# A nanobody against a strand and its flanking helices in a DUF5615 protein

The nanobody covered a mixed surface on a bacterial DUF5615 domain-containing protein: a strand near the C terminus, the loop residues at either end of it, and parts of the neighbouring helices.

Target sequence: MKLLFDQNLSPRLVSRLSDIYPNSSHVFLEGLEQANDQEIWQYSGDNDYIIVTKDSDFNELVVLRGFPPKVIWVRRGNCSTTEIETILRMHQEDIINFCQDQNLGTLTLF

Starting nanobody: EVQLVESGGGVVQPGGSLRLSCAASGFTFTLDVMYWYRQAAGIERELIASIDEGGSTDYVDSVKGRFTISRDNSENTMYLQMNSLRAEDTGLYYCAAELRPGPLIELEYWGQGTLVTVSS

Predicted structure:
Amino acid sequence: MKLLFDQNLSPRLVSRLSDIYPNSSHVFLEGLEQANDQEIWQYSGDNDYIIVTKDSDFNELVVLRGFPPKVIWVRRGNCSTTEIETILRMHQEDIINFCQDQNLGTLTLF
Amino acid sequence: EVQLVESGGGVVQPGGSLRLSCAASGFTFTLDVMYWYRQAAGIERELIASIDEGGSTDYVDSVKGRFTISRDNSENTMYLQMNSLRAEDTGLYYCAAELRPGPLIELEYWGQGTLVTVSS
């Protein structure tokens, strides 16, 4: 599975989570630092990325248009990068199962 | 395993009616919002109606007054009553549902679709 962290998440998550999500990237690493949400959404679908985000915008796109791409929405208020890392580690099996299920479009983590 | 299974699609004349069902099974979770989508050939899937657990509904303008969404929580089944069907209503109709397996997780699950053809 390939996670793509959006611009509101730290690029350091890629290296910090490389032990459990080794194929993940960040929009800055993919040359998308100036891309809007529509461009990121399209790129993610074309490249088999699952979008990881803290805001509702990508979840709304999946609700309107379906998947691919799938979206993981970390729906917690203000979180440090360490808190985001902890959440993504805690839910590793949920994320793996979500990625592998052909009928799941969004996963929201509270 | 969670399954959403749509049924009730078929061929109908313009002005006719169909009733779609979406039966949910294979879970011990609470269903939250349920949705109907449609997809005509060659275009993106569109959300057409939604219903929350309490029965509050929403519709896109193109179906308002013609389609009625409802749900039976005791049977984990959602329905779409489609009246005054038009050729442009032809497409594959999907259900989707939000499922909460626990307080910290929500999933959006999708069915495989049922075909509605409105013959001209």
């Amino acid at each position: 599975m390939k996670l793509l962290f959006d611009q509101n998440l730290s690029p350091r998550l890629v290296s910090r989570l490389s032990d459990i999500y080794p194929n993940s990237s960040h929009v800055f690493l993919e040359g998308l630092e100036q891309a809007n949400d529509q461009e990121i959404w399209q790129y993610s679908g074309d490249n088999d990325y699952i979008i990881v985000t803290k805001d509702s915008d990508f979840n709304e796109l999946v609700v309107l248009r379906g998947f691919p791409p799938k979206v993981i929405w970390v729906r917690r208020g203000n979180c440090s990068t360490t808190e985001i890392e902890t959440i993504l580690r805690m839910h590793q099996e949920d994320i793996i199962n979500f990625c592998q299920d052909q009928n799941l479009g969004t996963l929201t983590l509270f | 395993e969670v399954q959403l299974v749509e049924s009730g699609g078929g061929v109908v004349q313009p002005g006719g009616s169909l009733r779609l069902s979406c039966a949910a099974s294979g879970f011990t979770f609470t269903l939250d919002v349920m949705y109907w989508y449609r997809q005509a050939a060659g275009i993106e899937r569109e959300l057409i109606a939604s219903i929350d657990e309490g029965g509050s509904t929403d519709y896109v303008d193109s179906v308002k007054g013609r389609f009625t969404i409802s749900r039976d929580n005791s049977e984990n089944t959602m329905y779409l009553q489609m009246n005054s069907l038009r050729a442009e209503d032809t497409g594959l109709y999907y259900c989707a549902a939000e499922l909460r397996p626990g307080p910290l997780i929500e999933l959006e699950y999708w069915g495989q679709g049922t075909l509605v053809t409105v013959s001209s």

All structures and effects on binding described here came from prediction, and none was measured at the bench. Residues are numbered sequentially along each chain, not by an antibody scheme.

In the starting model, the binder's CDR3 ran alongside target residues G105 to F110, joined to them by backbone hydrogen bonds. The framework also took part: Y37 lay against target V63, E44 formed a salt bridge with target R65, and W110 rested on target G66 and F67. Each variant was built on, and compared with, the best design so far, called the incumbent.

## R100W

Binder R100, which leaned on the target's terminal F110, became tryptophan. This was predicted to destabilize the complex severely. No reliable pose emerged, so I could only guess that the rigid indole fitted poorly where a flexible arginine had lain.

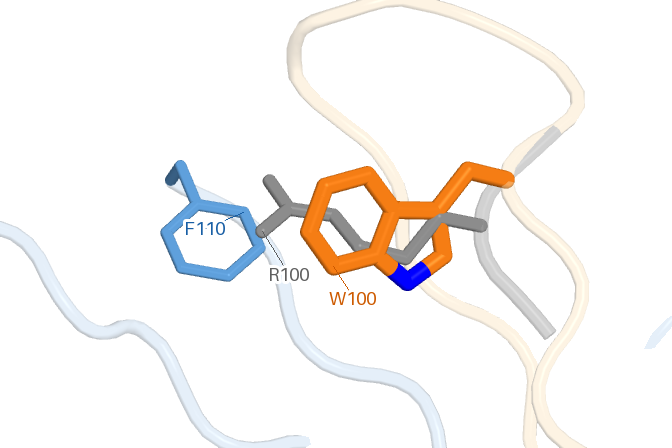
R100W beside target F110, with the old side chain gray, the new one orange and the target blue. Throughout, dashed lines are the polar contacts of just the one model drawn; a bond that most other predictions lack is treated as absent in the text.

## Y109H

Histidine replaced binder Y109, which hydrogen-bonded to target D101 and packed against N103 and L104 in the same target loop. The prediction was a large destabilization, with no dependable placement of the nanobody. A smaller, more polar ring may have covered that loop inadequately.

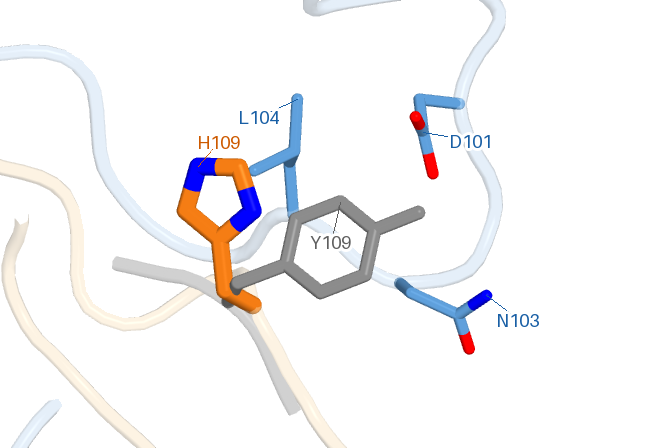
Y109H, overlaid on the earlier pose, with target D101, N103 and L104.

## E108D

Binder E108, whose backbone bonded to target G105 and T106, was shortened to aspartate. Predicted stability was essentially unchanged, and the incumbent stayed. D108 lost the bond to G105 but kept the one to T106, where it added packing and another hydrogen bond, while binder E44 settled against target R65. The gains and the loss may have cancelled.

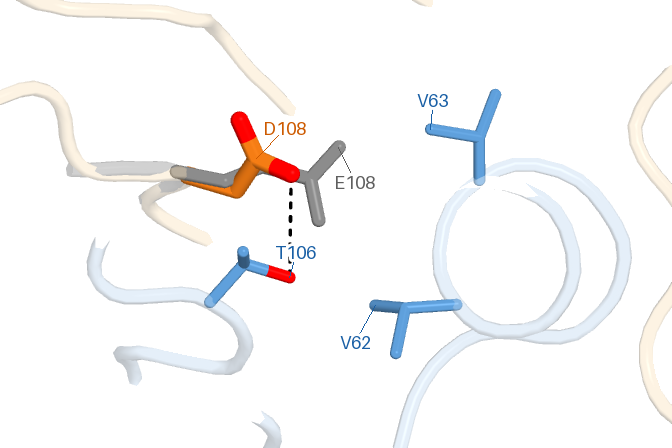
E108D with target V62, V63 and T106.

## Y109N

The binder tyrosine facing target D101, N103 and L104 was next changed to asparagine. The complex was predicted to be far less stable, and its geometry became uncertain. Asparagine can form hydrogen bonds, so polarity alone seemed a poor substitute for the ring.

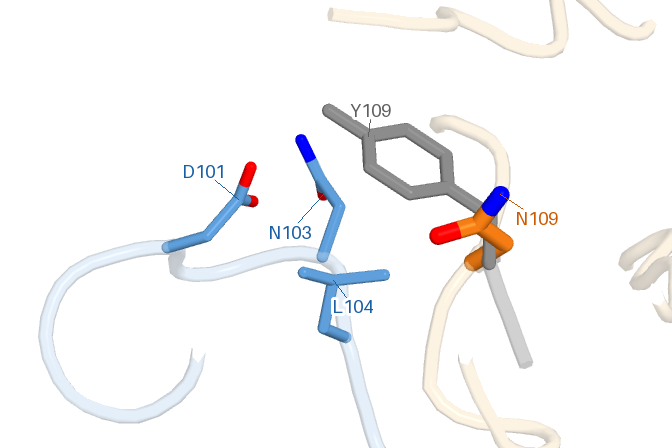
Y109N, placed on the earlier pose, with target D101, N103 and L104.

## L104N+I105V+E106T+Y109H

These mutations spanned the binder's paired segment. L104 and E106 made backbone bonds to target F110 and T108 respectively, I105 sat against the target helix at H91 and D94, and Y109 covered the target loop. Together they were predicted to destabilize the complex greatly, leaving no trustworthy pose. Y109H had done as much alone, so the others could not be judged.

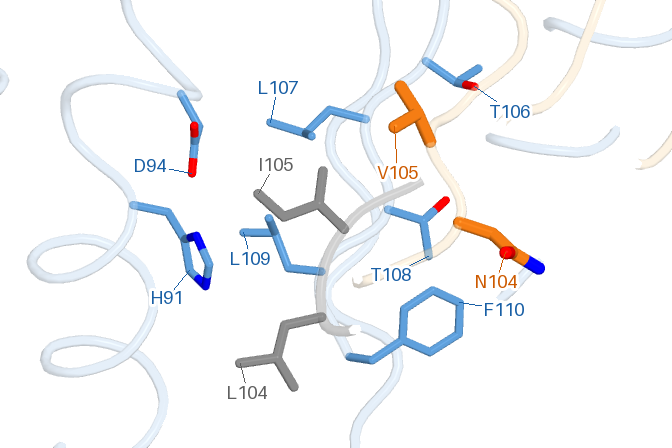
I105V and L104N on the earlier pose, with target H91, D94 and T106 to F110.

## L104V

Valine replaced binder L104, which held target F110 through its backbone. The mutation was predicted to be roughly neutral and was not kept. The backbone bond survived, although binder Y109 lost its packing on target N103. Leucine's exact shape apparently mattered little here.

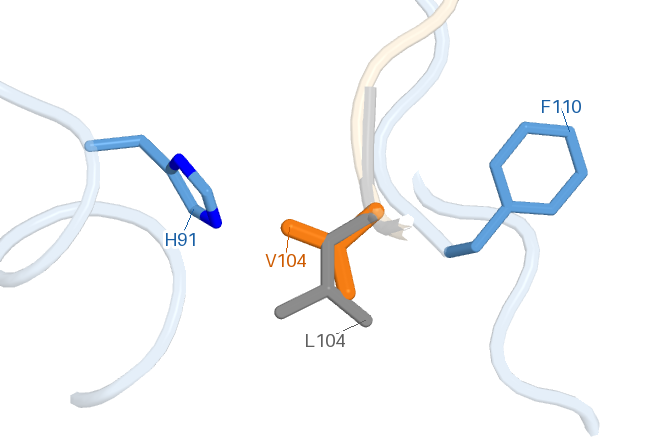
L104V with target H91 and F110.

## R100Y+E106V+L107V+Y109F

This variant altered binder R100 and E106, both against target F110, along with Y109 on the target loop and L107, which nestled against the target's own L104 and L107. A large destabilization was predicted, and the nanobody could not be placed with confidence. Trimming the leucine may have loosened a hydrophobic contact, but no single mutation could be blamed.

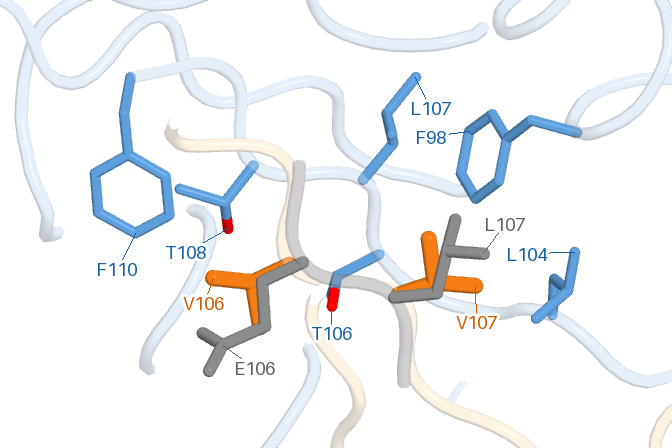
E106V and L107V on the earlier pose, with target residues including F98, L104, L107 and F110.

## Y109S

Binder Y109, lying over target N103 and L104 and bonded to D101, became serine. This was predicted to destabilize the complex heavily, with no convincing pose. Taken with histidine and asparagine, the result suggested that the loop favored a broad packing surface over a smaller polar group.

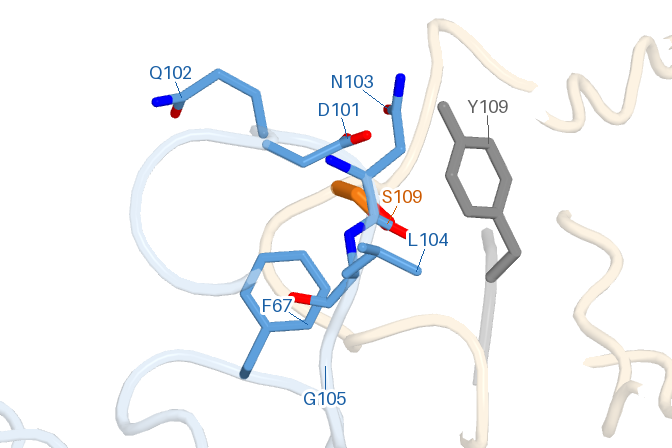
Y109S on the earlier pose, with target F67 and D101 to G105.

## L104I+I105S+L107Q+E108W

Here the backbone-paired binder residues L104 and E108 changed together with I105, which faced the target helix, and L107, which faced the target leucines. Predicted stability fell sharply, and no pose was secure enough to interpret. Putting polar groups at two hydrophobic packing positions was a plausible cause, though it was not isolated.

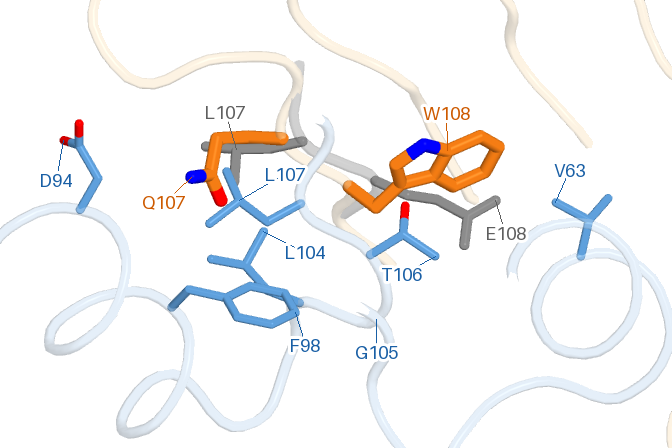
E108W and L107Q on the earlier pose, with target V63, D94, F98 and L104 to L107.

## P103A

Binder P103, which only grazed target F110, became alanine. This was predicted to stabilize the complex, and the variant became the incumbent. A103 made equally little contact, so its own interactions did not explain the gain. Releasing proline's backbone constraint may have helped CDR3 settle in this particular sequence.

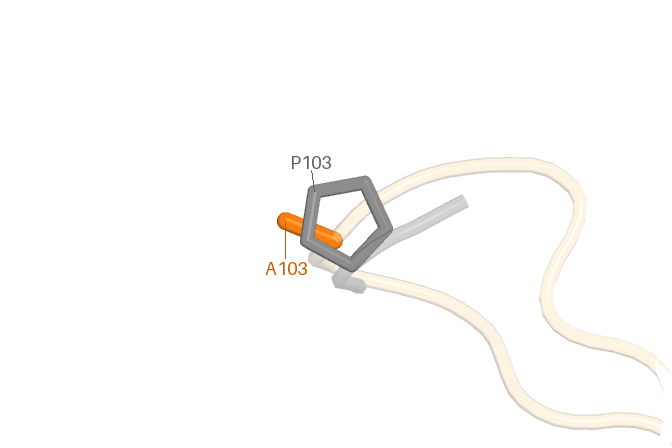
P103A, with no target residue near enough to draw.

## L104R

In the new incumbent, binder L104 both bonded to and packed against target F110. Arginine there was predicted to destabilize the complex strongly. The backbone bond remained, but the new positive charge lay near target R76, suggesting repulsion. Contacts shifted elsewhere too: binder E44 and R45 let go of target L64, while binder Y37, E108 and W110 gained contacts with target V63, G105 and G66 respectively.

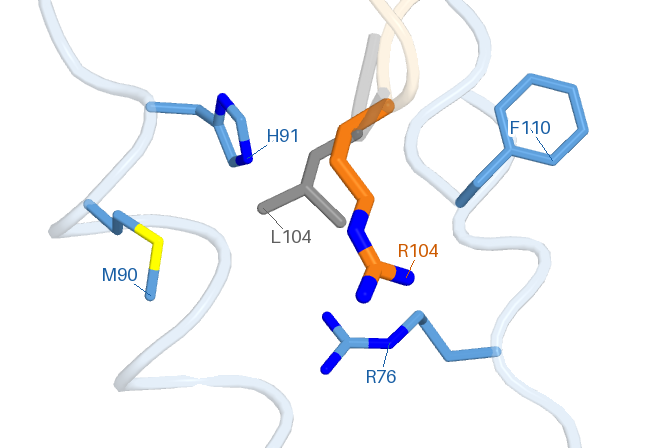
L104R with target R76, M90, H91 and F110.

## I105L

Binder I105, seated against target H91 and D94, was exchanged for its isomer leucine. The complex was predicted to be less stable. L105 kept D94 but traded H91 for target L107. Since size and hydrophobicity hardly changed, isoleucine's branching probably suited the helix better.

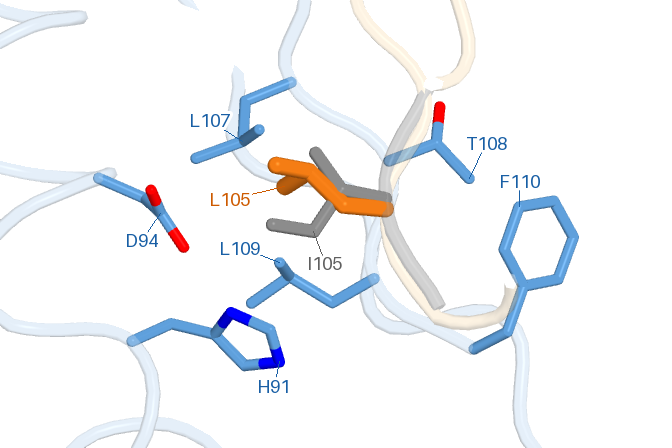
I105L with target H91, D94 and L107 to F110.

## I105Q

Glutamine then replaced the same isoleucine beside target H91 and D94. The predicted destabilization was large, and no clear binding mode remained. Although those target residues are polar, their contribution seemed to be a packing surface, against which a partly buried amide could be costly.

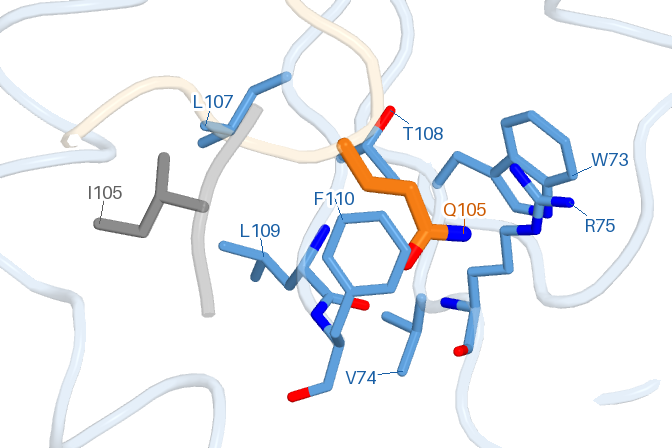
I105Q on the earlier pose, with target W73 to R75 and L107 to F110.

## R100Y+E106D+E108N+Y109W

Before these mutations, binder R100 and E106 touched target F110, E106 and E108 paired with the target strand, and Y109 rested on target L104. The combination was predicted to destabilize the complex severely and gave no reliable pose. An aromatic residue at position 100 recalled R100W, but the cause remained unresolved.

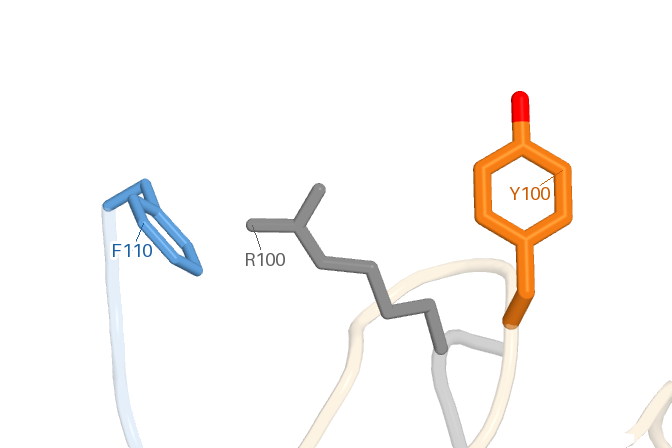
R100Y, overlaid on the earlier pose, with target F110.

## E106L

Leucine replaced binder E106, which bonded to the backbone of target T108 and packed against F110. The mutation was predicted to stabilize the complex and was carried forward alongside P103A. L106 preserved both interactions and added packing on target T108. A nonpolar side chain probably matched the threonine methyl and phenylalanine ring better than a carboxylate had.

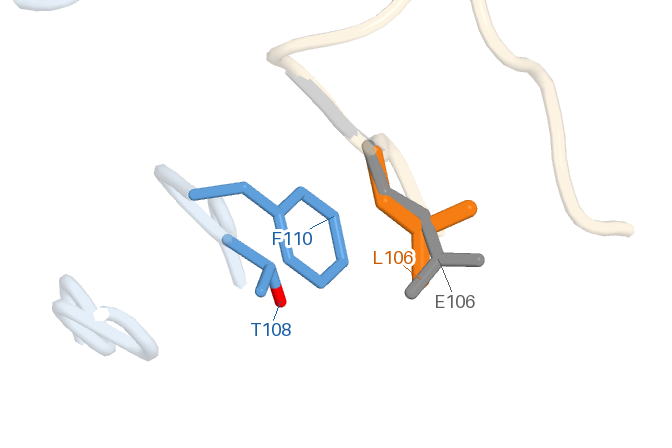
E106L with target T108 and F110.

## L104Y+I105V+E108R+Y109W

This set changed binder L104 on target F110, I105 on the target helix, Y109 on the target loop, and E108, by now only loosely in contact. It was predicted to destabilize the complex. Y104 kept the backbone bond but lost the packing, V105 and R108 merely brushed the target, and binder E44 stopped packing on target R65. W109 still covered target N103 and L104, so I suspected the lost packing elsewhere, without being able to separate the mutations.

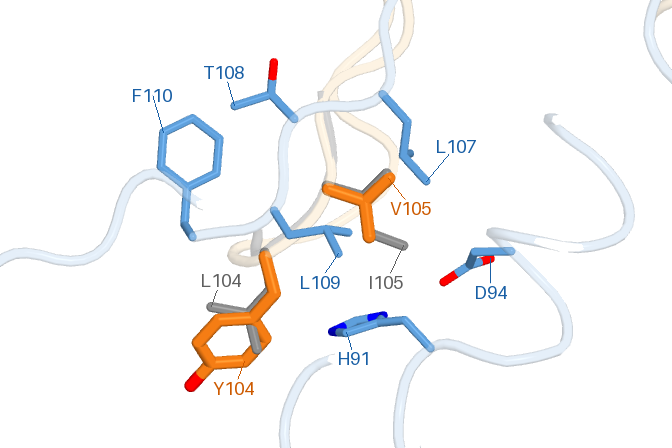
I105V and L104Y with target H91, D94 and L107 to F110.

## E53I+G102S+A103P+E108M

Binder E53 in CDR2 and G102 in CDR3 had no persistent target contact, while A103 skimmed target F110 and E108 lay loosely near the start of the target strand. Changing them together, which restored proline at 103, was predicted to stabilize the complex and gave a new incumbent. I53 and S102 had no lasting contact either, P103 and M108 remained peripheral, and binder L104 lost its packing on target F110. The contacts did not explain the gain, and no one mutation could take the credit.

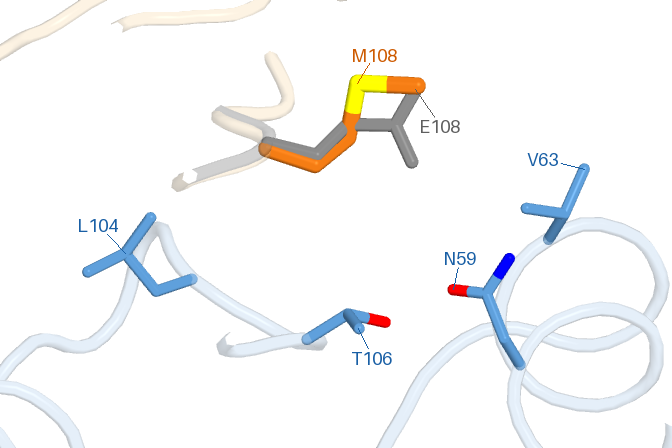
E108M with target N59, V63, L104 and T106.

## I105H+L106Y+L107F+Y109H

These mutations replaced binder I105 on target H91 and D94, L106 on target T108 and F110, L107 on the target leucines, and Y109 on the target loop. A major destabilization was predicted, without a credible pose, and the incumbent stood. The new rings may have crowded the interface, although Y109H alone had been very damaging in the starting design.

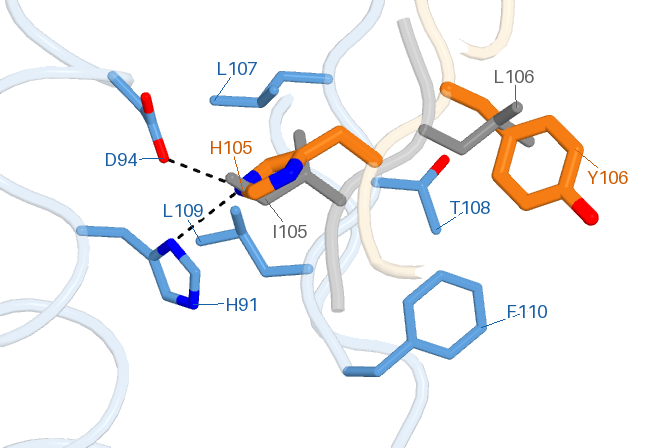
L106Y and I105H on the earlier pose, with target H91, D94 and L107 to F110.

## E53I+G102S+E106L+E108M: the resulting design

The best design carried these mutations, with proline back at 103, and was predicted to form a far more stable complex than the start.

Final nanobody: EVQLVESGGGVVQPGGSLRLSCAASGFTFTLDVMYWYRQAAGIERELIASIDIGGSTDYVDSVKGRFTISRDNSENTMYLQMNSLRAEDTGLYYCAAELRPSPLILLMYWGQGTLVTVSS

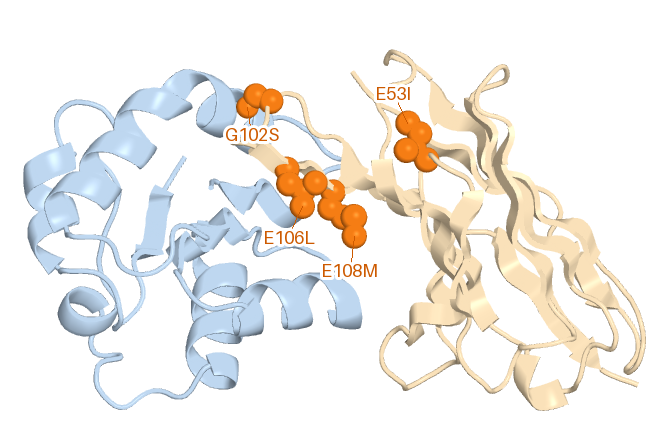
The final complex, with the target pale blue, the binder pale orange and side chains that differ from the start as orange spheres.

The predictions favored a CDR3 that paired with the end of the target strand, through backbone bonds from binder L104 and L106 to target F110 and T108. The framework supported it, with Y37 on target V63, E44 salt-bridged to target R65, R45 on target L64, and W110 on target V63 and F67, though none of these binder positions was varied.

Among the binder's side chains, the models preferred isoleucine at 105 against the helix, leucine over glutamate at 106, and a large aromatic ring at 109, where tyrosine was best supported. Leucine at 107 stayed against the target leucines, but was only ever changed in combinations. Position 104 accepted valine, and 108 accepted aspartate or, in combination, methionine. The predictions argued against tryptophan at 100, a positive charge at 104 near target R76, a polar or differently branched residue at 105, and smaller polar residues at 109.